# Fitting a nanobody to a Pseudoalteromonas cupin

The nanobody covers the N-terminal stretch of this cupin from Pseudoalteromonas and the neighbouring strands, a surface with hydrophobic side chains flanked by polar and charged ones.

Target: MGSVQHATFKGLAITPLYKDDFEDVSLLHFKAGANMQISASGGAELLVLEGDVSEQSDVLVKHSWLRLPINSELNITAGKHGAKVWLKLGHLTDVNKQIERVQNA

Starting nanobody: QVQLVESGGGLVQAGGSLRLSCGASGTTLSYYSMGWYRQASGKQRELVASIDSFGDTNYADSVKGRFTISRDNAKNTVYLQMNSLKPEDTAVYYCKAIVLDGGGIHDYWGQGTQVTVSS

This is the structural model for those sequences.
């Protein structure tokens, strides 16, 4: 379990914005045509800030918003002018596990 | 298994210089961001400098003009050149790397190296 699988997602840079035990928020900067494919095991929320990306043949333009549930796949490719994307990961993992329930209520 | 190892810390007089190194061990890494953070006793860890995969750098205002981050991609190593050191630069300096793979975005931290600047 200690090894990290290295992916060759060329043309991509990451600026970390915020992280705690529940979520990980970053800015992603895509050069034109750059692709990223990751598991969104804890869900994903994505906002296009600049440019556009394609997701499953759908084009997400500036201000488009995408939400994916747990155990999803996020596969996006930047358009011909690149893209800047706000990405949140992991925020759905603990919601289902942290519901405090009195079984008798 | 990713391990980041910092080196180059030590005791130095004010006005002096040190060069910190951070190298990965165990596997070859593709870094999407790498940076130096520091934590002085009793304070929160703060960003000092970062460099991303496009080569763009960012610096805390308190170190701008005095510290320089650089990267040797062939060695998966980043450096922090620290010049004109001041007593307030005394801290444990940590290397952080961000790796992206099919499993997502992953942070890795080194164990830190002590820098002590005497007046």
């Amino acid at each position: 379990m200690g090894s990290v699988q290295h992916a060759t997602f060329k043309g991509l840079a990451i600026t970390p914005l915020y992280k705690d035990d529940f979520e990980d928020v970053s800015l992603l900067h895509f050069k034109a045509g750059a692709n990223m494919q990751i598991s969104a095991s804890g869900g994903a929320e994505l906002l296009v800030l600049e440019g556009d990306v394609s997701e499953q043949s759908d084009v997400l333009v500036k201000h488009s918003w995408l939400r994916l549930p747990i155990n999803s796949e996020l596969n996006i490719t930047a358009g011909k002018h690149g893209a800047k994307v706000w990405l949140k990961l992991g925020h759905l993992t603990d919601v289902n596990k942290q519901i405090e329930r009195v079984q008798n209520a | 298994q990713v391990q980041l190892v910092e080196s180059g810390g030590g005791l130095v007089q004010a006005g002096g210089s040190l060069r910190l190194s951070c190298g990965a061990s165990g596997t070859t890494l593709s870094y999407y961001s790498m940076g130096w953070y520091r934590q002085a006793s009793g304070k929160q860890r703060e960003l000092v400098a970062s460099i991303d995969s496009f080569g763009d750098t960012n610096y805390a205002d308190s170190v701008k003009g005095r510290f320089t981050i650089s990267r040797d991609n062939a060695k998966n190593t980043v450096y922090l050149q620290m010049n004109s050191l001041k007593p307030e630069d005394t801290a444990v300096y940590y290397c952080k790397a961000i790796v992206l793979d099919g499993g997502g975005i992953h942070d890795y931290w080194g164990q830190g190296t002590q820098v002590t600047v005497s007046s």

All structures and binding effects here, however plausible, are computed rather than measured. Numbering is sequential along each chain, without an antibody scheme. Each candidate carries nanobody mutations and is compared with the baseline, the best design so far.

## CDR loops against the target's strands

What follows from p.Tyr32Leu in CDR1 and p.His106Leu in CDR3?

Result: Predicted binding is much weaker. Tyr32 hydrogen-bonds to the backbone at target Phe9 and Ile14 and lies against Leu12 and Ile14. In a shifted pose, Leu32 meets only target Thr8, while Leu106 grazes target His6. Losing the aromatic ring may contribute.

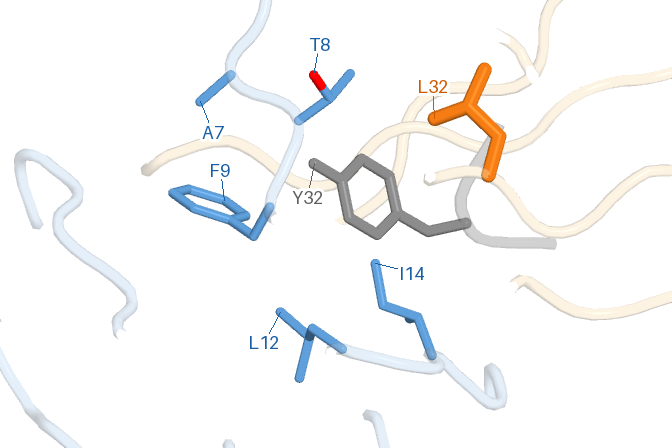
The p.Tyr32Leu site near target Phe9, Leu12 and Ile14, with the old side chain gray, the new one orange and target residues blue. In every panel, a dashed line is a polar contact in that particular model; the text goes by what most predictions agree on, which may be fewer bonds.

How does p.Phe54Tyr in CDR2 fare with p.Gly103Asp in CDR3?

Result: The candidate scores far below the baseline. Phe54 rests on target Gly11, Leu12, Ala13, His29 and Lys31, and Gly103 brushes target Ser39. The candidate cannot be placed reliably, so contacts offer no explanation.

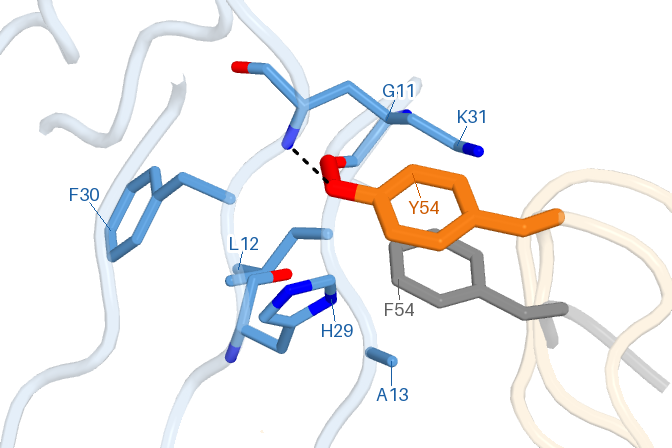
The p.Phe54Tyr site near target Gly11, Ala13 and His29.

What about p.Ser33Met in CDR1 with p.Ile105Lys in CDR3?

Result: This is a far poorer predicted binder, with an uncertain pose. Ser33 only skims the target, but Ile105 covers target Ile14 and Leu89, hydrophobic neighbours that plausibly disfavor a charge.

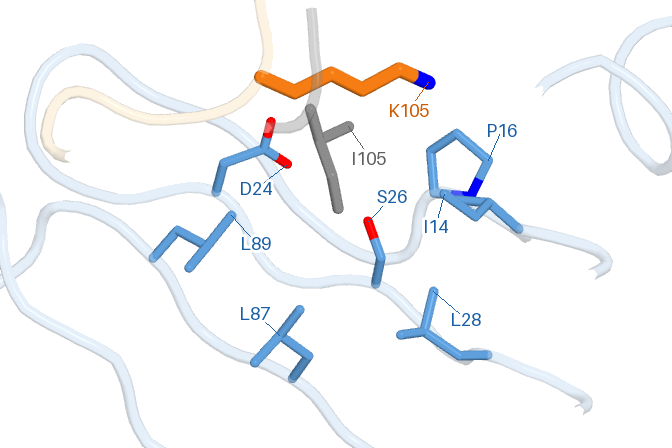
The p.Ile105Lys site near target Ile14 and Leu89.

## Around the N-terminal stretch and its neighbours

What happens with p.Tyr31Asp in CDR1 and p.Gly102Gln in CDR3?

Result: The pair is predicted to strengthen binding and enters the baseline. Tyr31 has no stable contact, whereas Asp31 hydrogen-bonds to target Thr8 and forms a salt bridge with target Lys10. Gln102 keeps a backbone bond to target Ser39 and reaches His6. Either could help. As the pose shifts, binder Ser33 engages target Ile14 and binder Tyr32 loses contacts.

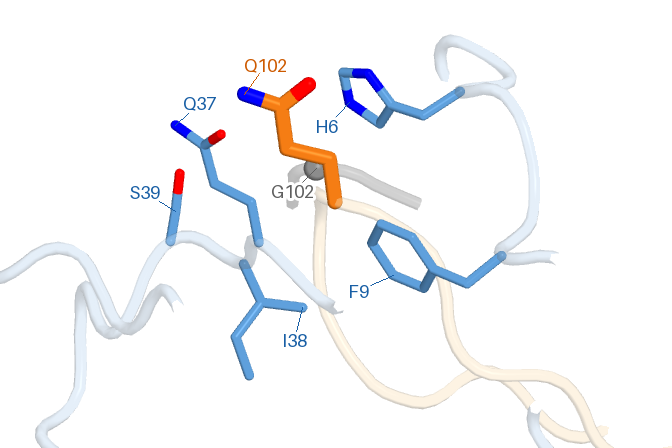
The p.Gly102Gln site near target His6 and Ser39.

How does p.Phe54Tyr behave alongside p.Val99Phe in CDR3?

Result: Predicted binding is much weaker. Tyr54 keeps the old neighbours and adds hydrogen bonds to the target backbone, while Phe99 adds target His6 to valine's Thr8 contact. The pose moves and binder Gln102 leaves target His6, but contacts hardly explain so large a drop.

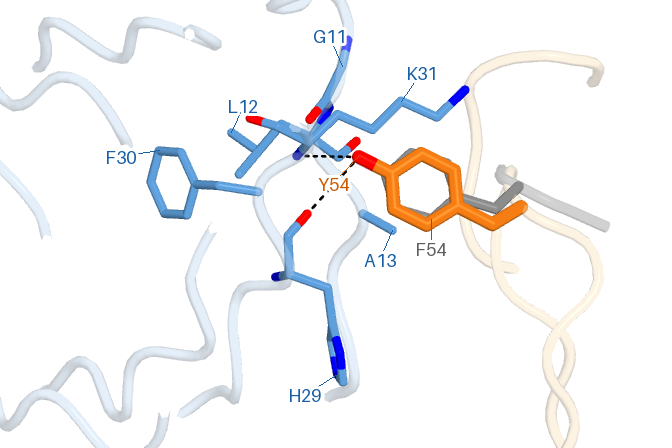
The p.Phe54Tyr site near target Gly11, Leu12, His29 and Lys31.

What do p.Asp101Asn and p.Ile105Asn do in CDR3?

Result: Together they are predicted to be very harmful, and no dependable pose emerges. Asp101 touches target His6, and Ile105 meets target Ile14, Asp24 and Leu89. A polar amide may cover that largely hydrophobic patch poorly.

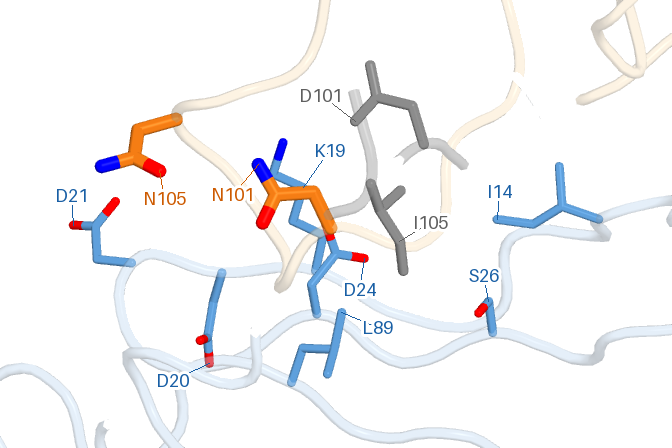
The p.Asp101Asn and p.Ile105Asn variant laid onto the earlier design's pose, near target Ile14, Asp24 and Leu89.

What is the effect of p.Thr27Asn in CDR1 with p.Lys96Gly in CDR3?

Result: They are predicted to be harmless but no help, so the baseline stays. Position 27 has no lasting contact either way, and Gly96 gives up only a glancing touch on target Pro16.

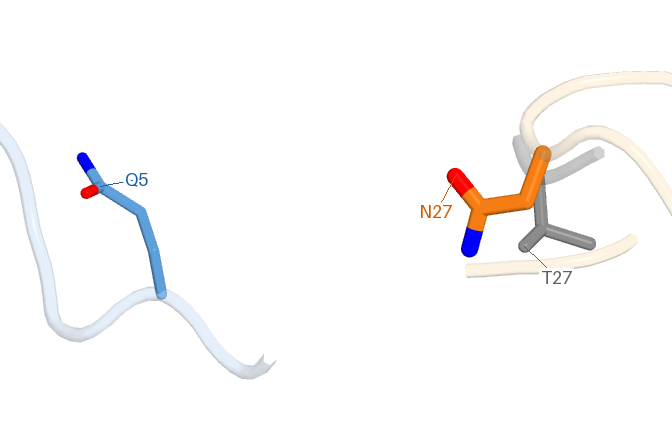
The p.Thr27Asn site near target Gln5.

How do p.Asp31Tyr and p.Gln102Ser compare?

Result: They score far below the baseline. Tyr31 touches target Thr8 but loses the hydrogen bond and the Lys10 salt bridge. Ser102 keeps the backbone bond to target Ser39 but misses His6, and the pose shifts. This fits a useful role for Asp31 without isolating it.

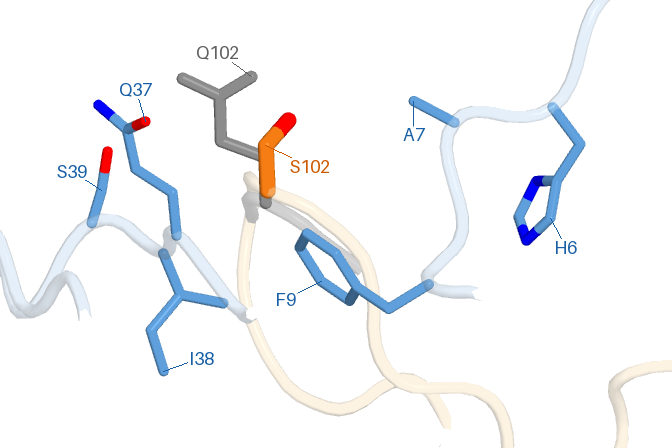
The p.Gln102Ser site near target His6 and Ser39.

## The hydrophobic patches and their edges

What comes of p.Leu100Lys and p.Ile105Thr in CDR3?

Result: The pair is predicted to weaken binding greatly. Leu100 nestles among target Phe9, Leu12, Leu28, Met36 and Ile38, and Lys100 brings a charge into much the same pocket. Thr105 hydrogen-bonds to target Asp24 but leaves Ile14 and Leu89. Both probably sacrifice hydrophobic packing.

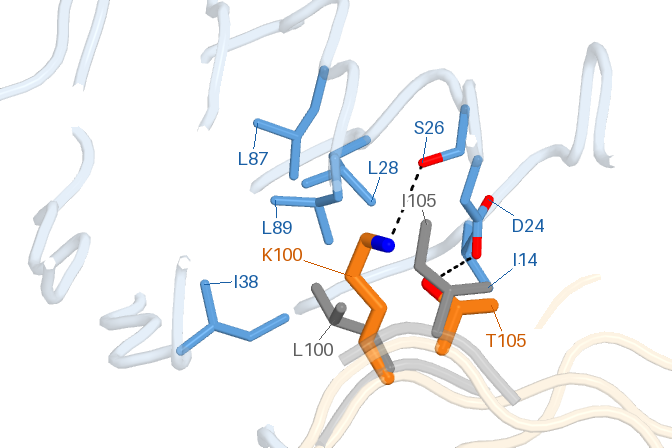
The p.Leu100Lys and p.Ile105Thr sites near target Ile14, Asp24, Leu28 and Ile38.

Where do p.Phe54Trp and p.Val99Thr lead?

Result: The candidate is a much poorer predicted binder. Trp54 adds target Phe30, and Thr99 trades target Thr8 for His6. The pose shifts, breaking the binder's Asp31 salt bridge and its Ser53 bond to the target Leu12 backbone. Those losses may outweigh the added contact.

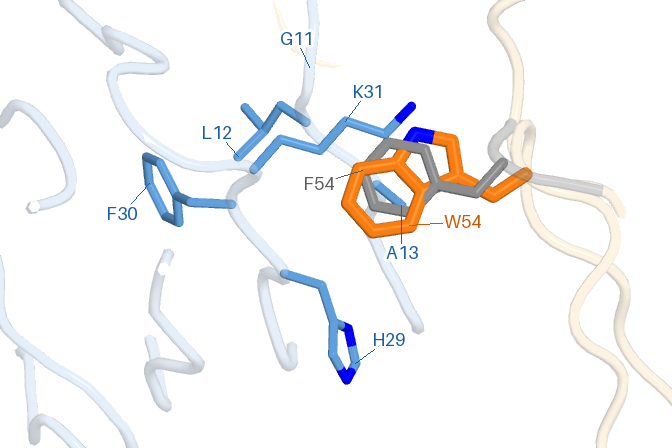
The p.Phe54Trp site near target His29, Phe30 and Lys31.

What about p.Gly103Asp with p.Asp107Glu in CDR3?

Result: Predicted binding is stronger, and both join the baseline. The longer Glu107 keeps the salt bridge to target Lys19 and also lies against it. Asp103 makes no stable contact. Binder Val99, Asp101 and His106 gain contacts with target His6 as Gln102 loses its own, so the benefit may be partly indirect.

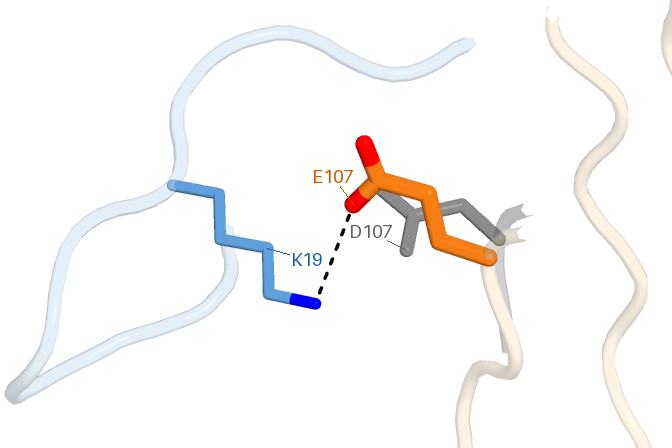
The p.Asp107Glu site near target Lys19.

How does p.Tyr32Ser fare with p.Asp103Glu?

Result: It scores below the baseline. Ser32 loses tyrosine's light touch on target His6, and Glu103 only brushes target Ser39. The binder's His106 contact with target His6 and Glu107 salt bridge also disappear, perhaps explaining the decline.

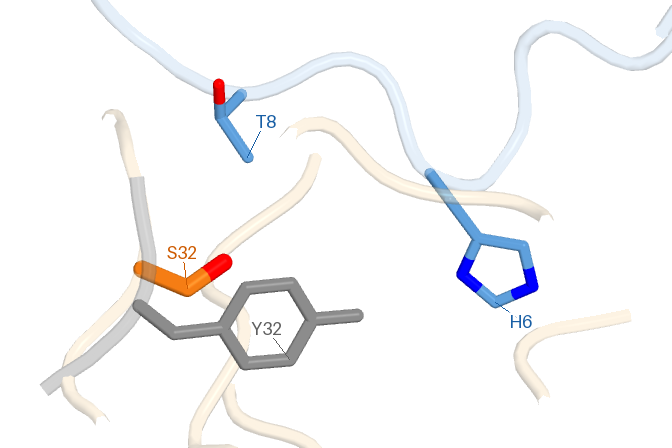
The p.Tyr32Ser site near target His6 and Thr8.

What follows from p.Phe54His and p.Ile105Leu?

Result: These are predicted to be very harmful. His54 keeps the old neighbours and hydrogen-bonds to the target Gly11 backbone. Leu105 retains target Asp24 but loses Ile14 and Leu89, and the Glu107 salt bridge goes too. Shape may matter at 105 as well as hydrophobicity.

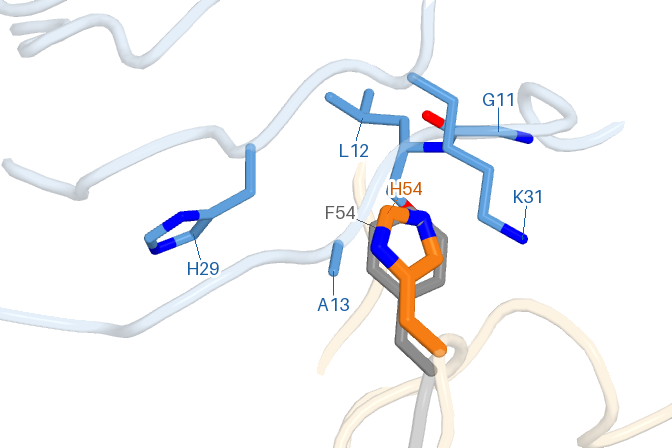
The p.Phe54His site near target Gly11, Ala13 and His29.

What do p.Val99Ile and p.Leu100Phe do?

Result: Predicted binding is far weaker. Ile99 adds target Thr8, and Phe100 adds target Leu12, Ile14 and Leu87, while binder Ser53 loses its bond to target Leu12. Crowding is possible, but the contacts do not settle the cause.

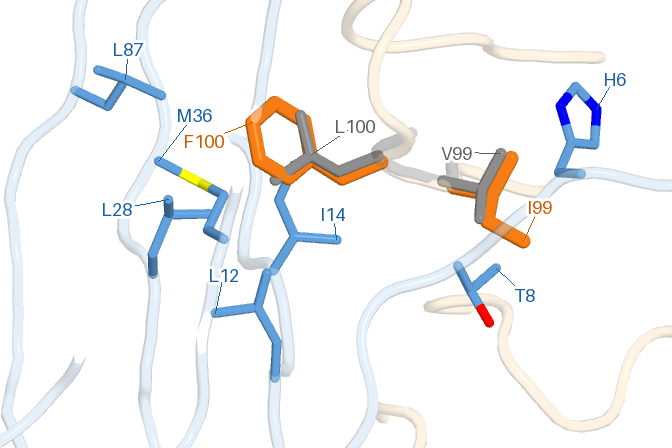
The p.Leu100Phe and p.Val99Ile sites near target Thr8, Leu12, Ile14 and Leu87.

## From His6 to Lys19 on the target

What happens with p.Tyr32Phe and p.Ser33His in CDR1?

Result: The pair is predicted to be helpful and is carried forward. Phe32 settles against target His6, which tyrosine only grazes. His33 gives up serine's bond to the target Ile14 backbone but spans Ile14, Thr15 and Pro16. Broader packing by either ring may account for the gain.

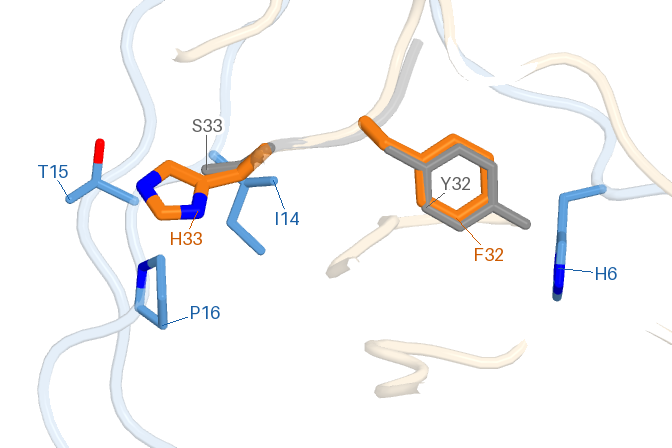
The p.Ser33His and p.Tyr32Phe sites near target His6, Ile14, Thr15 and Pro16.

How do p.Gln102Asn and p.Glu107Asp compare?

Result: Predicted binding is about the same, and the baseline stays. Asn102 keeps the backbone bond to target Ser39 and adds one to Ala7, while Asp107 preserves the salt bridge to target Lys19. Lost binder contacts with target Ile14 and Thr15 may offset the addition.

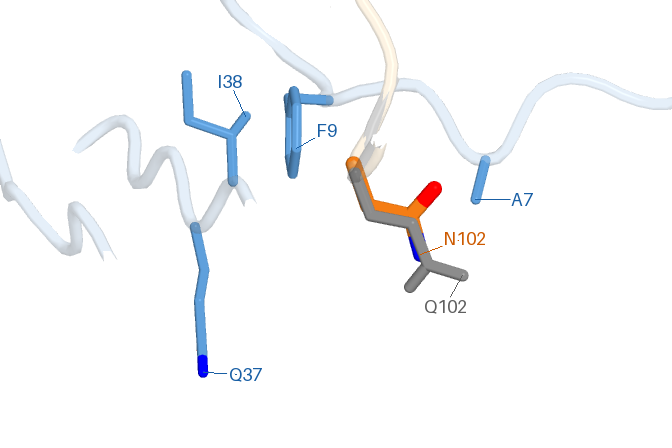
The p.Gln102Asn site near target Ala7 and Ile38.

## The whole interface

The best design carries p.Tyr31Asp, p.Tyr32Phe, p.Ser33His, p.Gly102Gln, p.Gly103Asp and p.Asp107Glu. It scores far above the start, with a confidently modelled interface.

Final nanobody: QVQLVESGGGLVQAGGSLRLSCGASGTTLSDFHMGWYRQASGKQRELVASIDSFGDTNYADSVKGRFTISRDNAKNTVYLQMNSLKPEDTAVYYCKAIVLDQDGIHEYWGQGTQVTVSS

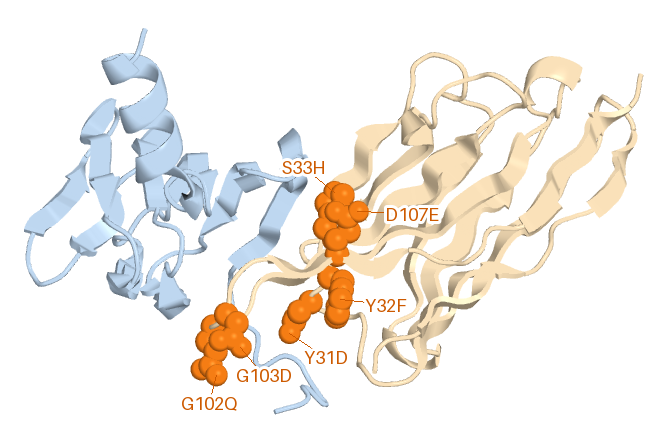
The final complex, with the target pale blue, the binder pale orange and side chains that differ from the start as orange spheres.

Because mutations come in pairs, preferences at single positions are inferences. The predictions favor three hydrophobic binder anchors: Phe54 over target Gly11 to Ala13, His29 and Lys31; Leu100 against target Phe9, Leu28 and Met36; and Ile105 on target Ile14 and Leu89.

Around these, they favor binder Asp31 bonding to target Thr8, an aromatic ring at 32 beside target His6, and His33 along target Ile14 to Pro16. Binder Val99, Asp101, His106 and Tyr108 also meet target His6. Position 102 accepts glutamine or asparagine, bonding through its backbone to target Ser39, and 107 suits either acid opposite target Lys19.

The predictions argue against making the anchors polar, charged or bulkier, and against disturbing Val99. Every candidate that replaces an anchor scores far lower, even when it adds contacts.